# Substitutions at a histidine-centred helical site on a DUF1311 domain protein

A histidine is the most distinctive residue of this site: four side chains from the binder's second helix converge on it. It belongs to a DUF1311 domain-containing protein from Bradyrhizobium, whose sequence here may be one domain of the whole. The binder is a minibinder of 83 residues. Every structure and outcome below is a model's computed view of the interface, not a laboratory measurement.

Target sequence: MLVLGTSAVRAQQSAEFDACMAKAEGVSTKMLDCGKAEIGKWDTRLNTAYQAVLASSKGEAHAQLLGEQRAWLKHHLSETHRLAADPNNGSVAFLDSQAFELKDIADRTLVLEKRAQGSR

Starting binder sequence: DDEIIDLFIALFRPARDFRYEYFKAAAKNSPNDPKVKKDKKKYEKAMSLLEKIDIENFDFDNPDDLEDLEELLRFLGFDDDDD

Predicted complex (target, then binder):
């Protein structure tokens, strides 16, 4: 029996990422490589989703989208930096920062993809 | 207005690469290793320049905002010495 997601973010990790992490066998540099690749895929999806919503938005909805995306980006940058700088975590801080980055990009992407699709 | 968000997404990508190189170096080496110190400094400088920009209120008509953006562009490698 598969236990789906002790976390709401399970859909944010591809089978390719999971296989990569299994092969890493807890080696931090290999896990960072896996995360970089997965983040790259979500970054492309994020940009595509944002542009789709932007293209279909007008007036107040357009202005609201721009404000939301600016606020999201500000928080995204600040939180990834804060987590990486935590002096008490060492190499775990790096993995925590990358894990947040992956989750945050994927969550925003899924929100925007649903808006672009009209929730169908 | 669209232009600023696309621009910041593009600027974020090279800062992410600096972060990744720093993390890889720090995972392999002691904190005192010259490569770790160099990569950390590069990453922290990129983040300092990004955080200096008031993303939520950025104004293309404000020359100080433009100067901050241009400094970030130059640092992140959009200064085209390699072309």
């Amino acid at each position: 029996m598969l236990v789906l997601g002790t976390s709401a973010v399970r859909a944010q990790q591809s089978a390719e990422f999971d296989a990569c992490m299994a092969k890493a066998e807890g080696v931090s540099t290999k896990m960072l490589d896996c995360g970089k690749a997965e983040i790259g895929k979500w970054d492309t999806r994020l940009n595509t989703a944002y542009q789709a919503v932007l293209a279909s938005s007008k007036g107040e909805a357009h202005a609201q989208l721009l404000g939301e995306q600016r606020a999201w980006l500000k928080h995204h940058l600040s939180e990834t930096h804060r987590l990486a700088a935590d002096p008490n975590n060492g190499s775990v801080a790096f993995l925590d920062s990358q894990a947040f980055e992956l989750k945050d990009i994927a969550d925003r992407t899924l929100v925007l993809e649903k808006r672009a699709q009209g929730s169908r | 207005d669209d232009e600023i968000i696309d621009l910041f997404i593009a600027l974020f990508r090279p800062a992410r690469d600096f972060r990744y190189e720093y993390f890889k170096a720090a995972a392999k080496n002691s904190p005192n290793d010259p490569k770790v110190k160099k990569d950390k400094k590069k990453y922290e400088k990129a983040m300092s320049l990004l955080e200096k920009i008031d993303i939520e209120n950025f104004d293309f008509d404000n020359p100080d905002d433009l100067e901050d953006l241009e400094e970030l562009l130059r640092f992140l490698g959009f200064d085209d010495d390699d072309d």

The histidine is target H81, met by binder Y43, E44, M47 and E51. Binder helix 1 runs along the rest of the site. Its early residues lie near target L66, R70 and L73, its middle faces the acidic residues D43 and E101, and its later turns reach L32, D33 and F94. A loop after helix 2 places I55 and E56 beside target R70 and K74. Each variant below is compared with the running best, which at first is the starting design.

## Helix 1 and the acidic residues

The first variant combines D6N, F8H, R16Y and D17R, all on helix 1. In the running best, D6 hydrogen-bonds to target Q51, F8 packs against L73, R16 forms salt bridges with D43 and E101 while resting on I39, and D17 pairs with K36. Together, these substitutions are predicted to reduce affinity for the target by a large margin, and the running best is unchanged. Y16 still lies against I39, D43 and E101 but without an ionic bond, N6 and H8 turn to Y50, and R17 holds no lasting contact. The likely problem at position 17 is a positive charge brought near the positive K36, though the whole binder also shifts its placement.

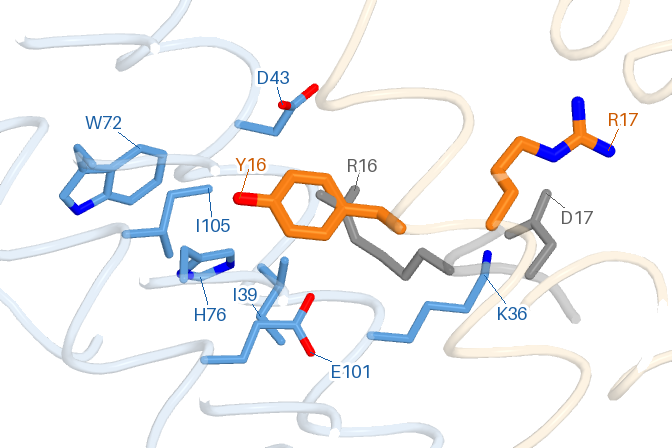
Close-up of R16Y and D17R, with the old side chains in gray, the new ones in orange and target residues including K36, D43 and E101 in blue. Dashes in these pictures mark polar contacts in a single prediction; the text follows the consensus of the predictions, so the two can differ.

The next variant pairs D1S, at the very start of the chain, with L50N on helix 2. D1 packs against target L66, and L50 against L77. Variant D1S, L50N -> predicted affinity parity; the running best stays in place. S1 merely grazes L54 and N50 makes no lasting contact, while binder F12 picks up L73 and I55 picks up K74. Those new nonpolar contacts may offset the ones lost at the edges.

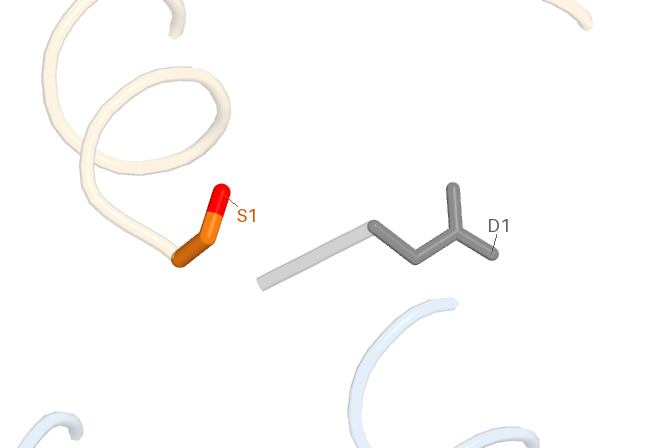
Close-up of D1S, with the old binder laid onto the new pose and no target residue near enough to be drawn.

A four-part variant follows: D2Q, D6N, R16K and N57W. D2 packs on target L54, D6 bonds to Q51, R16 bridges D43 and E101, and loop residue N57 only brushes R70. Effect on predicted target engagement: reduced relative to the running best, which is kept. Three positions look much as before, with Q2 on L54, N6 bonded to Q51 and W57 still at the fringe of R70. K16 keeps its salt bridge with E101 but loses D43 and I39, so a thinner hold on the acidic residues may contribute.

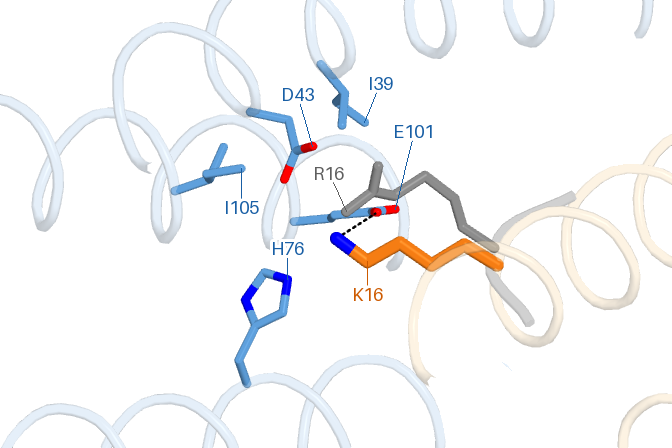
Close-up of R16K beside target residues I39, D43 and E101.

Helix 1 changes at four points in the variant I4E, R16N, F23V and A26R. I4 packs on target R70, R16 bridges D43 and E101, F23 sits among L32, A84, F94 and S97, and A26 touches F94. Provided these substitutions are present, the binder's hold on the target is predicted to stay about the same, and the running best is not replaced. N16 has only glancing contacts, yet E4 gains a salt bridge with R70, V23 keeps L32 and F94, and R26 stays on F94. The new pairing of opposite charges at R70 may compensate for the two salt bridges lost at position 16. The binder's placement shifts here too, so the comparison is not a clean one.

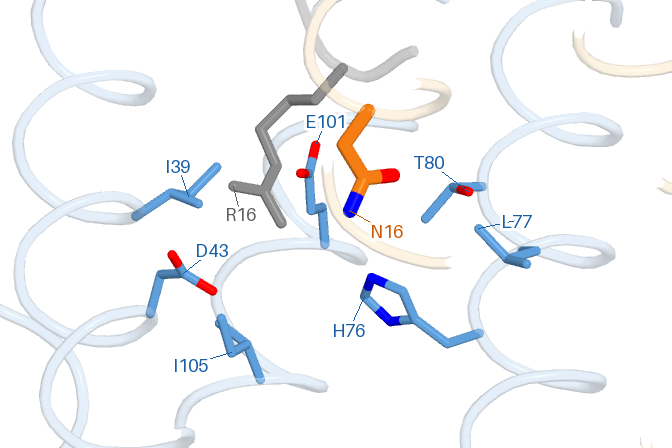
Close-up of R16N beside target residues I39, D43, L77 and E101.

## The histidine, the arginine and the loop

The variant F12H, Y43F, E44Y and M47Y centres on H81. F12 on helix 1 packs against target H76 and L77. On helix 2, Y43 packs on H81, E44 hydrogen-bonds to it, and M47 covers both L77 and H81. Tagged with these four substitutions, the binder is now predicted to bind the target less readily, so the running best stands. H12 keeps L77 but loses H76, F43 gains A84, Y44 exchanges H81 for A85, and Y47 keeps H81 but loses L77. Placing more polar side chains near the nonpolar L77 is one plausible cost.

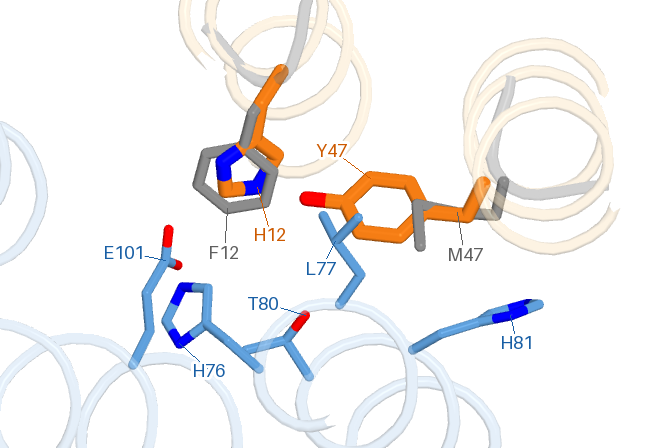
Close-up of F12H and M47Y beside target residues H76, L77 and H81.

R19H and E56D are tested together. R19, on helix 1, forms a salt bridge with target E101 and a hydrogen bond to S97; E56, in the loop, forms a salt bridge with K74 and packs on it and on A71. The pair is predicted to reduce affinity for the target severely, and the running best is retained. H19 moves to T80 and loses E101 altogether. D56 keeps the salt bridge with K74, and its backbone bonds to R70, but its shorter side chain no longer packs there. Leaving the acidic E101 without a polar partner is a likely part of the cost.

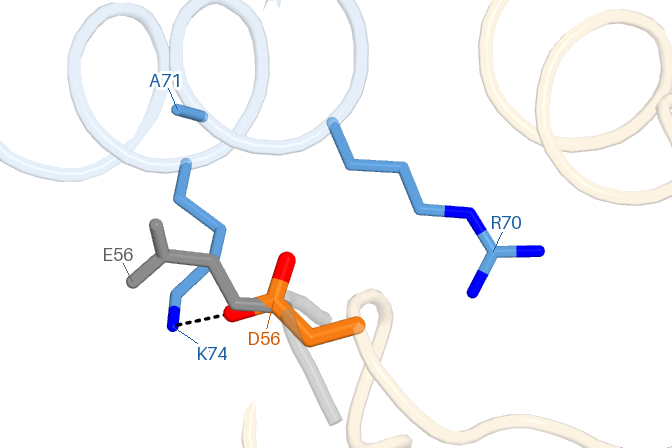
Close-up of E56D beside target residues R70, A71 and K74.

The variant I5W, E56K changes an early helix 1 residue and the loop. I5 packs on target Y50, L66, Q69 and R70, while E56 holds K74 by a salt bridge. Variant I5W, E56K -> predicted affinity parity, with the running best unchanged. W5 spreads over L46, Y50, Q69, W72 and L73 and hydrogen-bonds to N47, whereas K56 does little more than brush R70. The large aromatic surface of W5 may make up for the salt bridge lost in the loop.

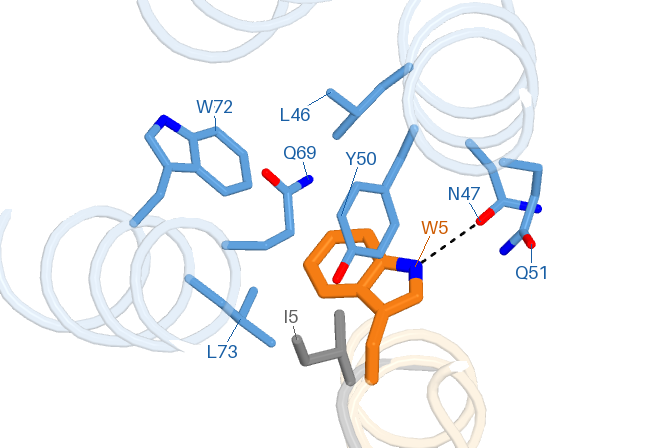
Close-up of I5W beside target residues N47, Y50, Q69, W72 and L73.

Three helix 1 residues and one loop residue change in D6Y, R16Q, Y20L and I55V. D6 bonds to target Q51, R16 bridges D43 and E101, and Y20 packs on L32 and K36 with a hydrogen bond to D33. I55 packs on R70 and L73, and its backbone bonds to R70. Effect on predicted target engagement: reduced relative to the running best, which is kept. Y6 finds no stable partner, Q16 retains only E101, and L20 keeps its packing but not D33. V55 touches L73 and K74 but loses R70; valine's smaller nonpolar side chain may cover this part of the target less well.

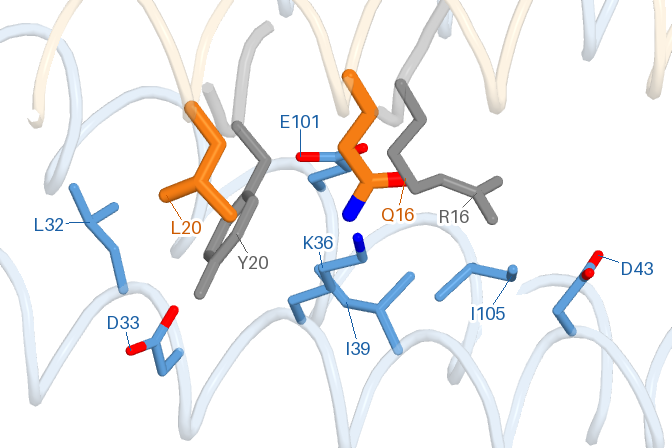
Close-up of R16Q and Y20L beside target residues L32, D33, K36, D43 and E101.

## The aromatic face of helix 1

Y20L and F23L form the next variant, both on the later turns of helix 1. Y20 packs on target L32 and K36 and bonds to D33; F23 packs among L32, A84, F94 and S97. Provided both substitutions are present, the binder's hold on the target is predicted to be unchanged, and the running best stays as it was. L20 keeps L32 and K36 without the bond to D33, L23 touches L32 and P87, and binder A27 gains F94. Leucine is still nonpolar, which probably lets it stand in for the aromatic rings here.

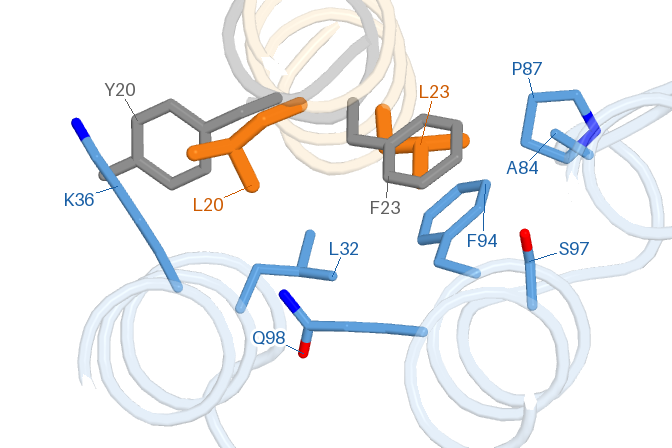
Close-up of F23L and Y20L beside target residues L32, K36, A84 and F94.

The variant Y20V, M47F, E56Q and F58I spans helix 1, helix 2 and the loop. Y20 touches target L32, K36 and D33, M47 covers L77 and H81, E56 bridges K74, and F58 merely skims R70. Tagged with this set, the binder is now predicted to bind the target less readily; the running best is kept. F47 preserves both of its contacts and I58 settles on nothing. Q56 packs on R70 and A71 without the salt bridge, and V20 reaches only K36. Valine is smaller than tyrosine and cannot hydrogen-bond through its side chain, so it may fill position 20 poorly.

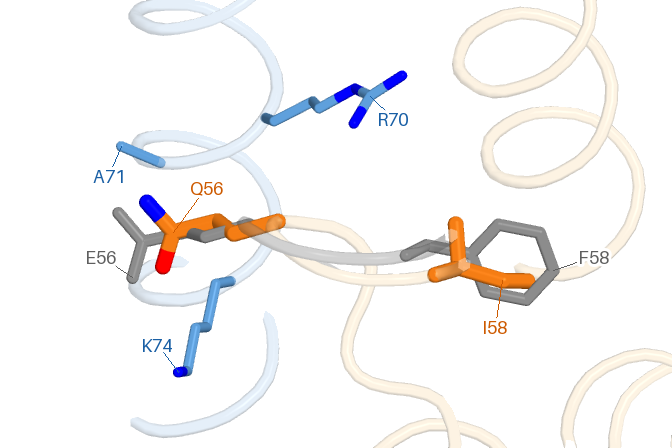
Close-up of E56Q and F58I beside target residues R70, A71 and K74.

R19H appears again, now with F58L. R19 bridges target E101 and bonds to S97, and F58 has only marginal contact with R70. The two substitutions are predicted to reduce affinity for the target, and the running best remains. This time H19 hydrogen-bonds to E101 as well as packing on T80, and the backbone of L58 bonds to R70. Binder I5, however, loses Q69 and R70. That loss of packing may matter, but the contacts do not settle which substitution is responsible.

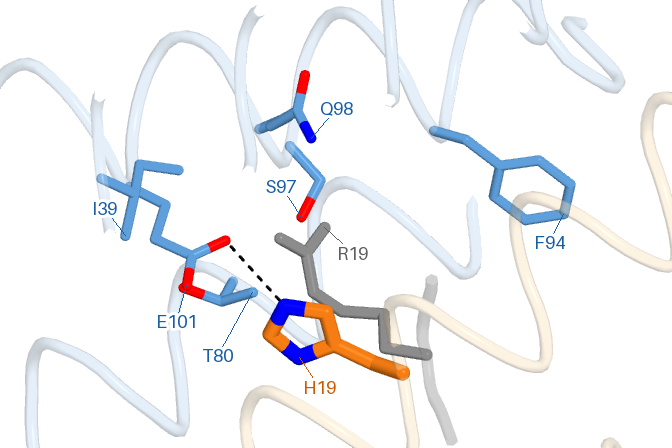
Close-up of R19H beside target residues T80, S97 and E101.

In the variant R16K, E56R, R16 starts with salt bridges to target D43 and E101 and packing on I39, and E56 starts with its salt bridge to K74. Variant R16K, E56R -> predicted affinity loss, and the running best is unchanged. K16 keeps both salt bridges but not I39. R56 still packs on A71 and K74, now with a positive charge beside K74, and that like-charge pairing is probably unfavorable, even if K56 was tolerated alongside W5.

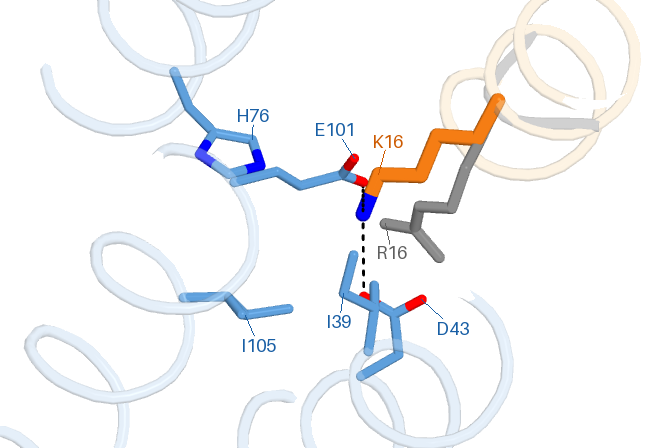
Close-up of R16K beside target residues I39, D43, H76 and E101.

Y22L, Y43S, M47W and E56K make up the next variant. Y22 on helix 1 packs on target F94, Y43 on H81, M47 on L77 and H81, and E56 bridges K74. Effect on predicted target engagement: reduced relative to the running best, which stays. W47 holds both of its contacts, but L22 and S43 have no lasting ones and K56 only brushes R70 and A71. Serine is small and polar, so it probably cannot replace tyrosine's packing on H81.

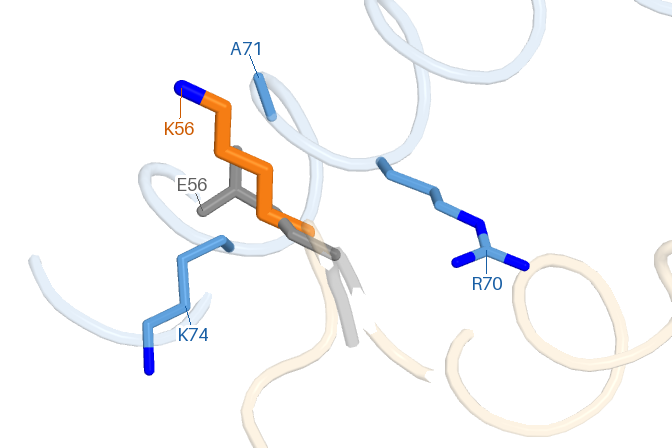
Close-up of E56K beside target residues R70, A71 and K74.

The variant Y20N, Y22L, F23N and K24I alters consecutive turns of helix 1. Y20 contacts target L32, D33 and K36, Y22 packs on F94, F23 sits among L32, A84, F94 and S97, and K24 forms a salt bridge with D33. Provided these four are present, the binder's hold on the target is predicted to loosen greatly, and the running best is kept. N20 reaches only K36, L22 stays on F94, N23 keeps L32 and F94 but loses A84 and S97, and I24 retains T29 alone. Polar asparagine is a likely misfit at position 23, where the nonpolar valine and leucine were tolerated.

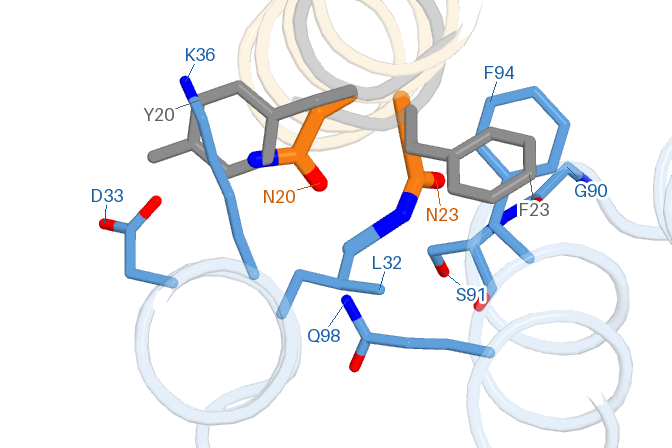
Close-up of F23N and Y20N beside target residues L32, D33, K36 and F94.

## The middle of helix 1 and the loop contact

F12L and D17S are both in the middle of helix 1. F12 packs on target H76 and L77, and D17 forms a salt bridge with K36. Tagged with this pair, the binder is now predicted to bind the target more readily, and it becomes the running best, carrying both substitutions forward. L12 makes only light contact with L73 and L77, and S17 makes none that lasts. Binder I9 gains L73 and I55 gains K74, while Y20 loses L32. These contacts do not clearly explain the gain, nor do they show which substitution matters more.

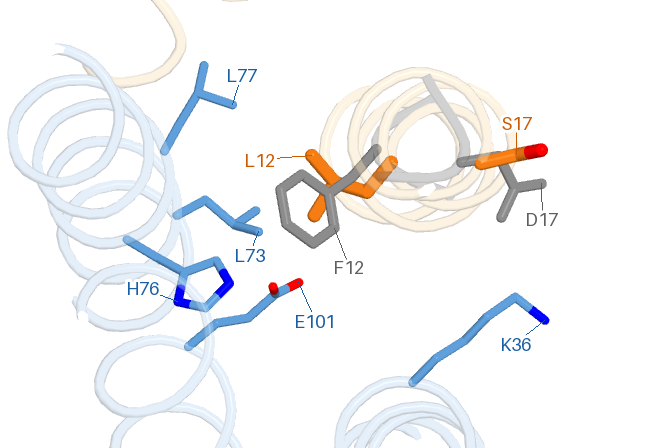
Close-up of F12L and D17S beside target residues K36, L73, H76 and L77.

On this new background, R19K is combined with I55Q. R19 forms a salt bridge with target E101; I55 packs on R70 and K74, with a backbone hydrogen bond to R70. The two substitutions are predicted to reduce affinity for the target by a wide margin, and the running best is unchanged. K19 keeps the salt bridge and adds T80, but Q55 loses every lasting contact. A polar side chain in place of a nonpolar one at position 55 is the likelier cause, though the two were not separated.

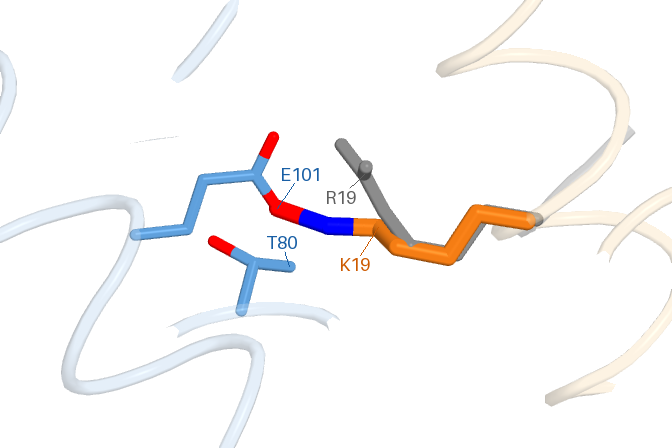
Close-up of R19K beside target residues T80 and E101.

The variant I5L, F8L, I9R and R19Q changes four helix 1 residues. I5 packs on target Y50, L66, Q69 and R70, F8 on L73 and L77, and I9 on L73, while R19 bridges E101. Variant I5L, F8L, I9R, R19Q -> predicted affinity gain, and all four substitutions join the running best. L5 keeps Q69 and R70, L8 keeps L73, R9 turns to N47, and Q19 replaces the salt bridge with a hydrogen bond to E101. Elsewhere, binder Y43 gains A84 and I55 gains L73, but R13 loses D43. The contacts are traded rather than plainly increased, so the source of the gain stays open.

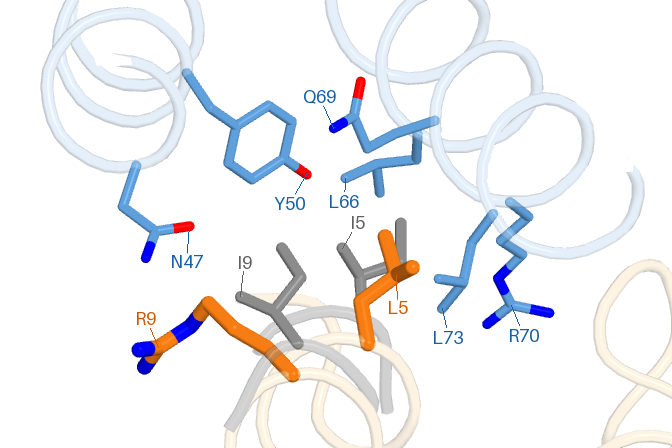
Close-up of I5L and I9R beside target residues N47, Y50, Q69, R70 and L73.

A27Q, on helix 1, is paired with I55V. A27 lies lightly against target S28, T29, L32 and S91, and I55 packs on R70, L73 and K74 with its backbone bonded to R70. Effect on predicted target engagement: reduced relative to the running best, which is kept. Q27 packs more fully on S28, T29 and L32, and its side chain bonds to the backbone of S91. V55 keeps R70 and K74 but loses L73, and that smaller nonpolar contact may outweigh what Q27 adds.

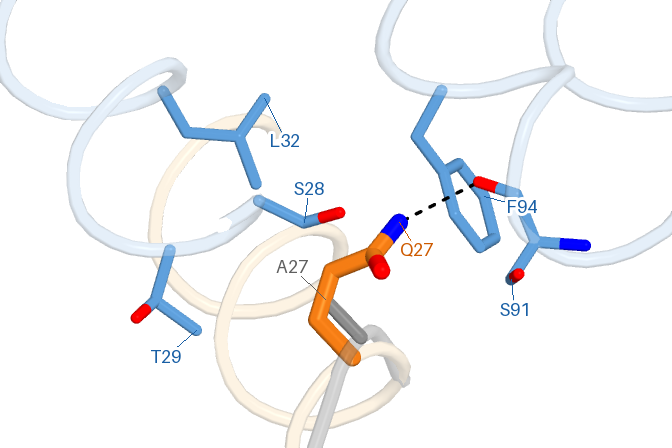
Close-up of A27Q beside target residues S28, T29, L32 and S91.

The overall best is therefore the starting design with I5L, F8L, I9R, F12L, D17S and R19Q, and it is predicted to bind better than the start.

Final binder sequence: DDEILDLLRALLRPARSFQYEYFKAAAKNSPNDPKVKKDKKKYEKAMSLLEKIDIENFDFDNPDDLEDLEELLRFLGFDDDDD

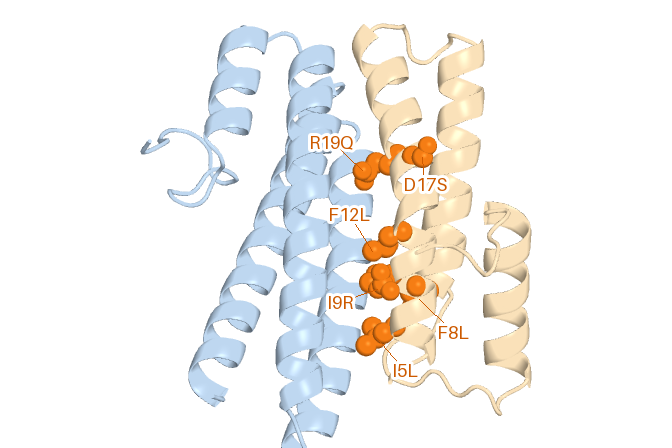
The whole final complex, with the target in pale blue, the binder in pale orange and the side chains that differ from the start as orange spheres.

## What this target wants from a binder

Every variant changed at least two residues, so these lessons describe what the predictions favor rather than proven single effects.

Around target H81, they favor leaving helix 2 alone: Y43 and M47 for packing, E44 and E51 for hydrogen bonds. Every variant that altered positions 43, 44 or 47 fell behind, even when F47 or W47 kept the original contacts. E51 itself was never changed.

Beside target R70, L73 and K74, isoleucine at 55 looks valuable, since both valine and glutamine appeared only in weaker variants. An acid at 56 suits K74, although lysine there was tolerated alongside W5. Along early helix 1, leucine at 5, 8 and 12 belongs to the improved designs, whereas histidine at 8 or 12 appeared only in weaker ones.

Near target L32 and F94, position 23 should stay nonpolar: phenylalanine, valine and leucine all held up, and asparagine did not. K24 offers a positive charge to D33, and replacing it coincided with a large predicted loss.

Facing target D43 and E101, R16 makes good ionic contacts, but its importance is uncertain because asparagine was tolerated in one combination. At 19, a polar contact with E101 seems useful without being sufficient; glutamine supplies it in the final design. At 17, a positive charge facing K36 is best avoided, and serine is acceptable even though it gives up a salt bridge.